# Fitting a helical minibinder to a DUF6455 protein

The surface covered by this binder combines an exposed phenylalanine and its nonpolar neighbors, a helix bearing both positive and negative charges, and a proline-containing loop near the N-terminus. It belongs to a DUF6455 domain-containing protein from Rhodospirillales, and the sequence shown may be a single domain of that protein. All structures here are modeled, and every effect on binding is a prediction drawn from them, not a measurement.

Target sequence: MYQMFPSGEAPQSPLMREAMKVHGVDGADVPDGLLRLANARCLKCQDADACFAWLTGKSDAGAYRWFCPNAKLFDGLPKTQKH

Starting binder, 94 residues: PSEEEQRREVLRIIKAHMRGPHRGDSALNDLFPDDDPELHQILDADHENLKILIDLTRRLQAGENPLALLAEFRRSAAAWERRVAAIVAAKLAQ

Predicted complex (target, then binder):
């Protein structure tokens, strides 16, 4: 059986990859189906400006709840502690 | 212009670049449809660019010299443009 696409996982949105870092979420800890859903939402997202402001600390830490299509998903995921 | 005005202008330039050709560019969407496994090359280039833009923006907000940061931004943007052009050229050669 080939793995014809070992990288055939959906390509990840750059904003999603950075948002996961800010949320403290390790992609290995997210079920693959939820990760694919979240990535698809980010690729279609129309609030990139608000996301960039949140990623750079221009807005408060909770601001994503007002724009991010994945806000509820991120709020429900376990966080990886960095300390 | 004051240093404050310089910071606002540099931030405006960075944000315009973030919104520009990698977001909503229909020509790239046509060349790399959502199910193309080679789309990752464009998205990886865009991710490296985004990391640089985040870093430059944070340093600007932290008080680093806005003209020096603008010079770094222009070099990074030119490098990204060359990388994307190479990926597009390779795709078109297929």
């Amino acid at each position: 059986m080939y793995q014809m696409f070992p990288s055939g996982e959906a390509p990840q949105s750059p904003l999603m990859r950075e948002a996961m870092k800010v949320h403290g979420v390790d992609g290995a800890d997210v079920p693959d189906g939820l990760l694919r859903l979240a990535n698809a939402r980010c690729l279609k997202c129309q609030d990139a400006d608000a996301c960039f402001a949140w990623l750079t600390g221009k807005s408060d830490a909770g601001a994503y709840r007002w724009f991010c299509p994945n806000a509820k998903l991120f709020d429900g995921l376990p966080k990886t502690q960095k300390h | 212009p004051s240093e404050e005005e310089q910071r606002r202008e540099v931030l405006r330039i960075i944000k315009a670049h973030m919104r520009g050709p990698h977001r909503g560019d229909s020509a790239l969407n046509d060349l790399f449809p959502d199910d193309d496994p080679e789309l990752h090359q464009i998205l990886d280039a865009d991710h490296e660019n985004l990391k640089i833009l985040i870093d430059l923006t944070r340093r600007l907000q932290a008080g680093e010299n806005p003209l020096a940061l603008l010079a770094e931004f222009r070099r990074s943007a030119a490098a990204w443009e060359r990388r994307v052009a190479a990926i597009v050229a390779a795709k078109l050669a297929q």

The binder initially engages the target through two helices. From the first, Ile14, Lys15 and Met18 lie against target Phe52, while Arg19 forms a salt bridge with target Asp49. From the second, Leu50, Leu53, Ile54 and Thr57 also meet Phe52, and His47 hydrogen-bonds to target Arg17 and Glu18.

Every swap is made in the binder. Each mutant is built on and compared with the reference, the best design up to that point.

## 1. His47→Tyr/Ile54→Gln

The His47→Tyr/Ile54→Gln mutant is predicted to bind far more weakly than the reference, here the starting design. His47 rests on target Pro14 while hydrogen-bonding to Arg17 and Glu18, and Ile54 covers target Glu18, Phe52, Leu55 and Thr56. After the swaps, no reliable bound arrangement emerges. Tyrosine may be too long for the histidine's site, and glutamine puts a polar amide on a largely nonpolar patch, but either change could be responsible. Both are dropped.

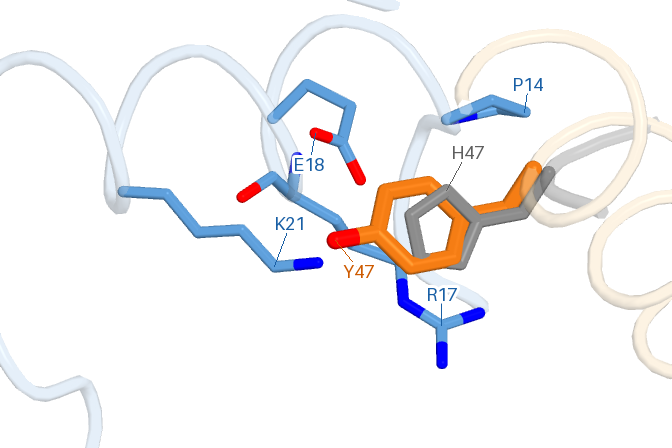
His47→Tyr laid onto the reference pose near target Pro14, Arg17, Glu18 and Lys21, with the old side chain gray, the new one orange and target residues blue. Each close-up shows one of several predicted models, with close polar atoms joined by dashes; the text counts only contacts that most of the models share.

## 2. Ile54→Met

For Ile54→Met, the predicted verdict is a more stable complex. Methionine touches the same target residues as isoleucine: Glu18, Phe52, Leu55 and Thr56. Any gain therefore probably comes from quality of fit, since an unbranched, flexible chain can follow the surface more closely while remaining hydrophobic. This mutant becomes the reference.

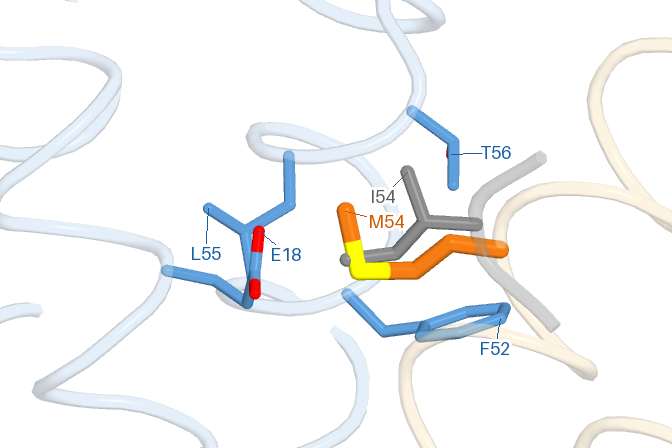
Ile54→Met beside target Glu18, Phe52, Leu55 and Thr56.

## 3. Glu9→Ile

At first look, Glu9→Ile seems to hurt predicted binding severely. Binder Glu9, in the first helix, has no lasting contact with the target, yet the mutant cannot be placed with confidence. The contacts do not explain this, although an indirect effect on the binder's own structure is possible. Glu9 stays.

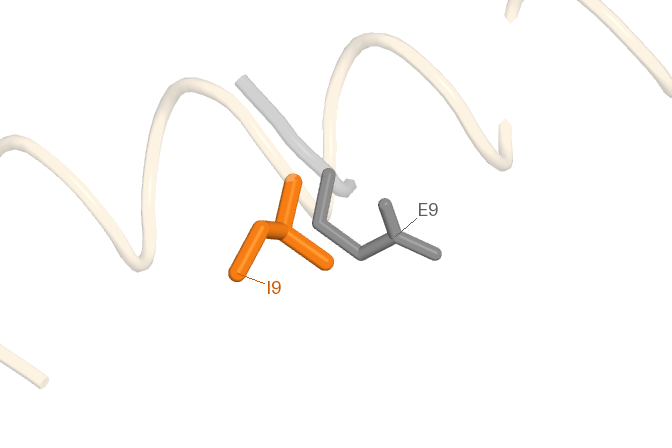
Glu9→Ile laid onto the reference pose, with no target residue near enough to draw.

## 4. Met54→Tyr

The complex bearing Met54→Tyr is expected to be much looser than that of the reference. Methionine's contacts with target Glu18, Phe52, Leu55 and Thr56 give way to an uncertain binding mode. A site that accepts isoleucine and prefers methionine may have no room for a rigid ring tipped with a hydroxyl. Met54 is retained.

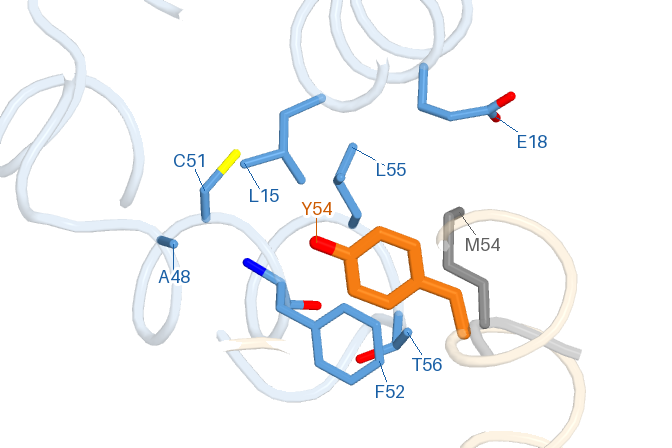
Met54→Tyr laid onto the reference pose among target Leu15, Glu18, Phe52, Leu55 and Thr56.

## 5. Glu9→Ile/Arg23→Lys

As modeled, the Glu9→Ile/Arg23→Lys mutant should bind far less avidly than the reference. Neither first-helix residue touches the target consistently in the reference, and the mutant finds no well-defined position. Because Glu9→Ile does comparable damage alone, the result says little about the charge-preserving Arg23→Lys, except that it offers no rescue. Neither swap is kept.

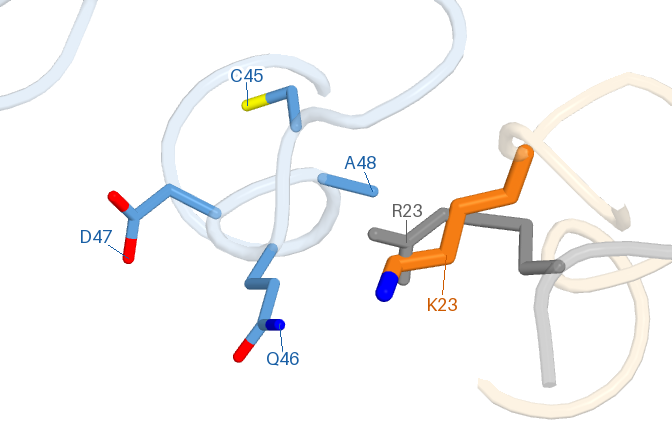
Arg23→Lys near target Cys45, Gln46, Asp47 and Ala48.

## 6. Lys15→Ala/His40→Met

Against the reference, Lys15→Ala/His40→Met is predicted to make a much poorer binder. Lys15 lies on target Phe52, and His40, in the second helix, lies on target Phe5. With both replaced, the docking becomes unreliable. Alanine removes most of the hydrocarbon stem that lysine offers to Phe52, and methionine lacks histidine's ring and polar nitrogens. Either loss might matter, and the reference stands.

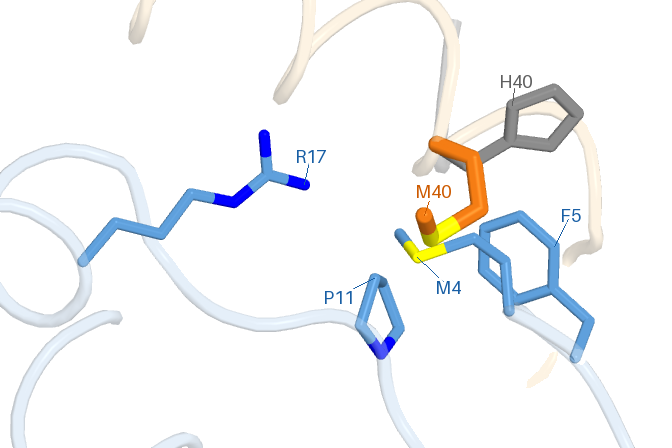
His40→Met laid onto the reference pose near target Met4, Phe5, Pro11 and Arg17.

## 7. Lys51→Phe/Thr57→Val

The Lys51→Phe/Thr57→Val mutant is predicted to show much weaker binding than the reference. Binder Lys51 only grazes target Glu18 and Lys21, while Thr57 sits against target Phe52 and Thr56. The mutant yields no trustworthy complex. Phenylalanine brings a nonpolar ring to a charged rim, and valine keeps threonine's shape but loses its hydroxyl. Their effects cannot be separated, and both are set aside.

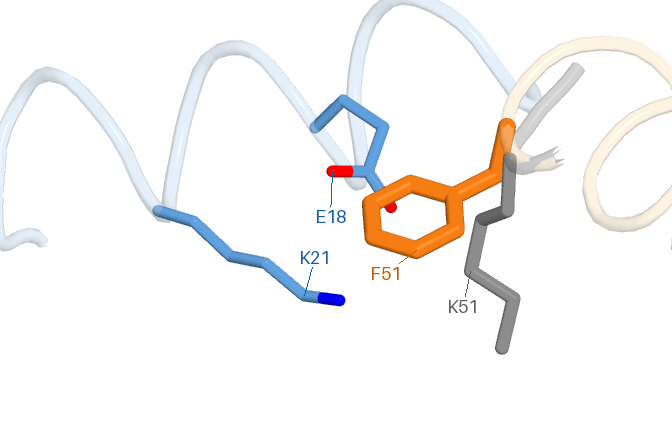
Lys51→Phe laid onto the reference pose beside target Glu18 and Lys21.

## 8. Lys15→Met/Leu43→Phe

The computed verdict on Lys15→Met/Leu43→Phe is that it stabilizes binding. Met15 keeps lysine's contact with target Phe52 and also reaches Asp49. In the second helix, binder Leu43 touches target Pro11, whereas its replacement meets Gln12, and the binder as a whole shifts on the target.

Methionine plausibly supplies a long stem without bringing a charge to the nonpolar patch, and phenylalanine offers the loop a broader face. Neither can be credited alone, so both pass into the new reference.

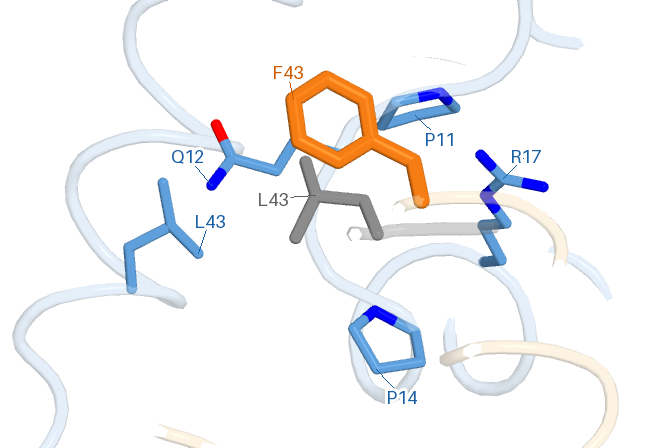
Leu43→Phe near target Pro11, Gln12, Pro14, Arg17 and the target's own Leu43.

## 9. Met18→Leu

A first reading of Met18→Leu suggests that it hurts predicted binding. Binder Met18 spans target Ala48 and Phe52, but leucine retains only Phe52. Both side chains are hydrophobic, so the likely difference is reach: the shorter, branched leucine leaves Ala48 uncovered. Met18 remains.

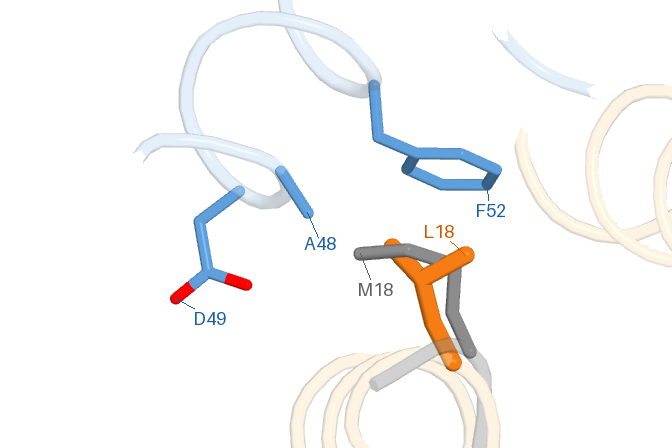
Met18→Leu beside target Ala48, Asp49 and Phe52.

## 10. Lys51→Leu/Leu53→Ile

With Lys51→Leu/Leu53→Ile, the modeled complex is likely looser than with the reference. Leu51 removes a positive charge close to target Lys21 and settles against Glu18, while Ile53 touches target Phe52 just as leucine does. These contacts give no clear reason for a loss. Isoleucine's branching next to the backbone may suit the helix less well, or the charged rim may favor a polar residue at 51. Neither swap carries forward.

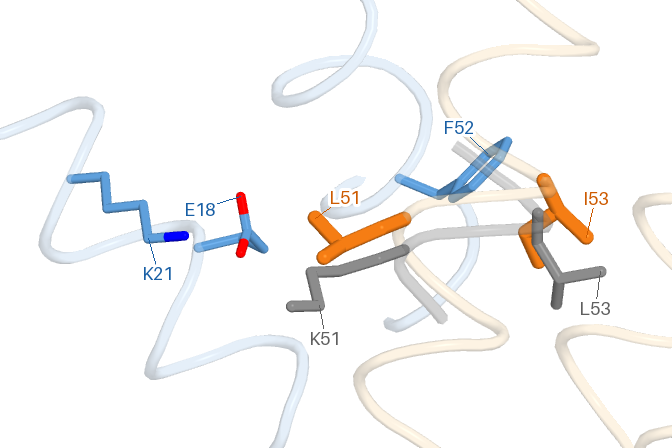
Lys51→Leu/Leu53→Ile with target Glu18, Lys21 and Phe52.

## 11. Asp46→Pro

The Asp46→Pro mutant is expected to bind much less avidly than the reference. Binder Asp46 merely brushes target Pro14, yet the mutant has no dependable bound position. The likely cause is the backbone: proline lacks the amide hydrogen needed within a helix and could distort the turn that presents His47 and Leu50. The swap is discarded.

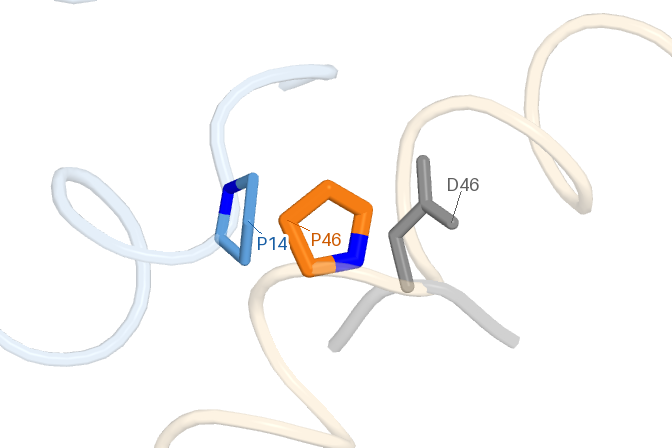
Asp46→Pro laid onto the reference pose next to target Pro14.

## 12. Arg19→His/Leu50→Lys

Relative to the reference, Arg19→His/Leu50→Lys is predicted to leave a far poorer binder. Arg19 lies against target Asp49 and pairs with its charge, and Leu50 nestles among target Pro14, Leu15, Glu18 and Phe52. The mutant's placement is unresolved. Shorter and mostly neutral, histidine is unlikely to preserve the salt bridge, while lysine would bring a charge into a mainly hydrophobic site. Either could suffice, and both original residues stay.

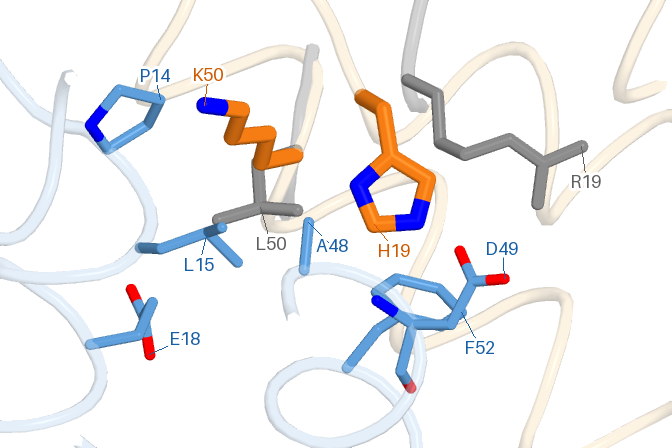
Arg19→His/Leu50→Lys laid onto the reference pose near target Pro14, Leu15, Glu18, Asp49 and Phe52.

## 13. Asp44→Asn/Asp46→Thr

The Asp44→Asn/Asp46→Thr mutant is predicted to bind more strongly than the reference. At binder position 44, a salt bridge to target Arg17 becomes a hydrogen bond. At 46, a glancing contact with target Pro14 becomes firm packing, perhaps because threonine's methyl group suits the proline ring better than a carboxylate does.

Elsewhere, binder His22 gains contacts with target Leu15 and Leu43 and a hydrogen bond to the backbone of Cys45. The benefit may thus reflect a better seating of the whole binder, and it cannot be assigned to one swap. The pair enters the reference.

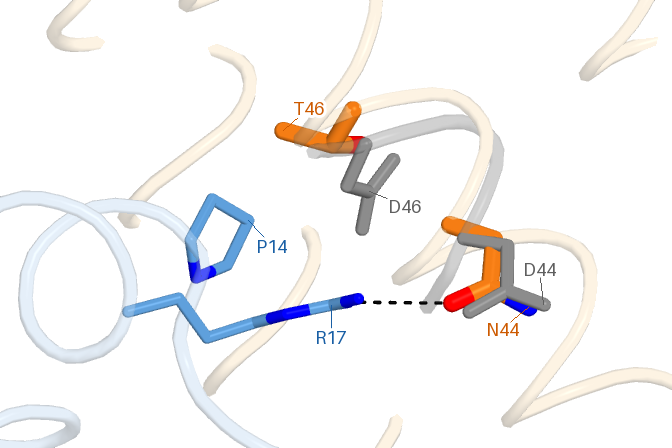
Asp44→Asn/Asp46→Thr beside target Pro14 and Arg17.

## 14. Pro21→Met

For Pro21→Met, the predicted verdict is roughly neutral. Neither side chain at this first-helix position makes a persistent contact with the target. Binder Ser26 stops packing against target Leu43, apparently at little cost. With no clear gain, Pro21 is kept.

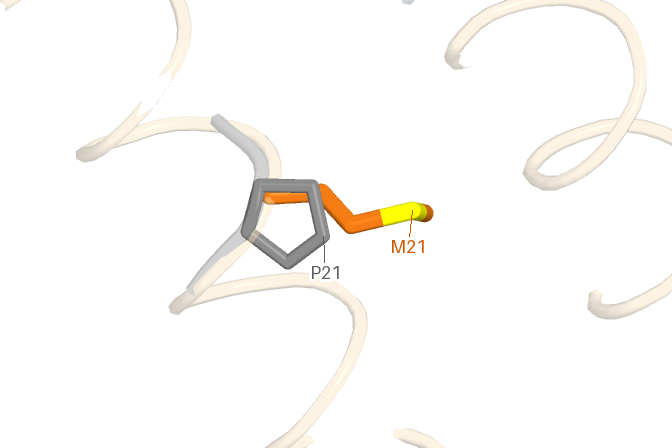
Pro21→Met, with no target residue close enough to show.

## 15. His47→Glu

On a first assessment, His47→Glu seems to damage predicted binding badly. Histidine packs against target Pro14, Arg17 and Glu18 and hydrogen-bonds to the latter two, whereas the glutamate mutant has no convincing docked form. Glutamate might pair with Arg17, but it would repel Glu18 and offers no ring to Pro14. Together with the earlier, less clear-cut tyrosine mutant, this suggests a need for a compact ring that can both donate and accept hydrogen bonds. His47 stays.

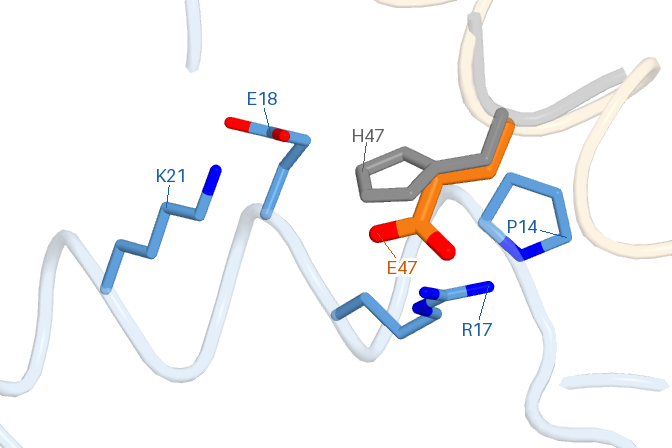
His47→Glu laid onto the reference pose near target Pro14, Arg17, Glu18 and Lys21.

## 16. Ile13→Glu/Met18→Leu

The complex formed with Ile13→Glu/Met18→Leu is expected to be looser than the reference complex. Binder position 13 has no regular target contact before or after. Met18 now touches target Leu15, Ala48 and Phe52, and leucine again keeps only Phe52. Binder His22 also loses its hold on target Leu15, Leu43 and the Cys45 backbone.

New contacts from binder Asp35, Phe43 and Lys51 to target Gly8, Pro14 and Glu18, respectively, do not appear to compensate. The result agrees with Met18→Leu alone, leaving the effect of Glu13 uncertain. Both swaps are dropped.

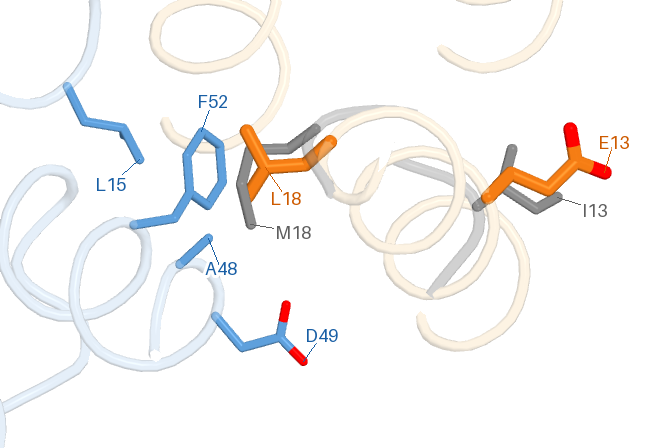
Ile13→Glu/Met18→Leu, with target Leu15, Ala48, Asp49 and Phe52.

## The resulting design

The best design is mutant 13, which carries Lys15→Met/Leu43→Phe/Asp44→Asn/Asp46→Thr/Ile54→Met. It is predicted to bind far better than the starting design, and its interface is modeled with confidence.

Final binder: PSEEEQRREVLRIIMAHMRGPHRGDSALNDLFPDDDPELHQIFNATHENLKILMDLTRRLQAGENPLALLAEFRRSAAAWERRVAAIVAAKLAQ

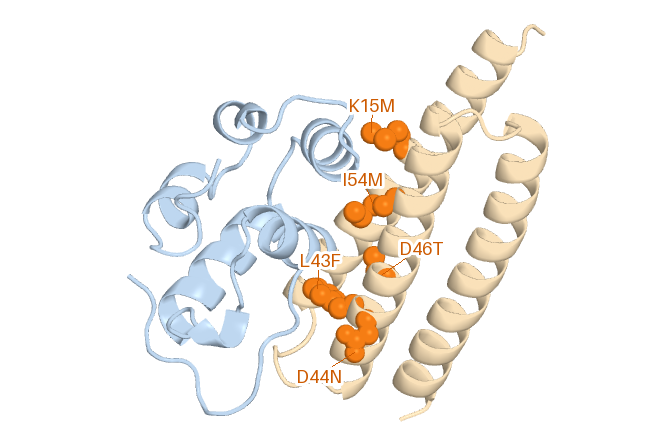
The final complex, with the target pale blue, the binder pale orange and side chains that differ from the start shown as orange spheres.

## What this target asks of a binder

The predictions favor a largely hydrophobic collar around target Phe52, formed by binder Ile14, Met15, Met18, Leu50, Leu53, Met54 and Thr57. Long, flexible side chains suit it: methionine outperforms leucine at 18, and both isoleucine and tyrosine at 54.

Around this collar, the models favor matched polar groups. Binder His47 bridges target Arg17 and Glu18, Arg19 pairs with target Asp49, and Asp30 pairs with target Lys44. Binder His22, Ser26, His40 and Arg58 hydrogen-bond to the target backbone. Toward the target's N-terminus, the preferred design places an aromatic residue at 43 against the Pro11–Ser13 loop, an amide at 44 beside Arg17, and a small neutral residue at 46 on Pro14. These choices, like Met15, have support only as parts of paired swaps.

The predictions argue against a bulky ring at binder position 54, a shorter branched chain at 18, an acid at 47 and proline at 46. Less conclusively, they disfavor a charge at 50, alanine at 15 and hydrophobic residues at 51. They also favor keeping binder Glu9, since even a position without target contacts can be costly to change.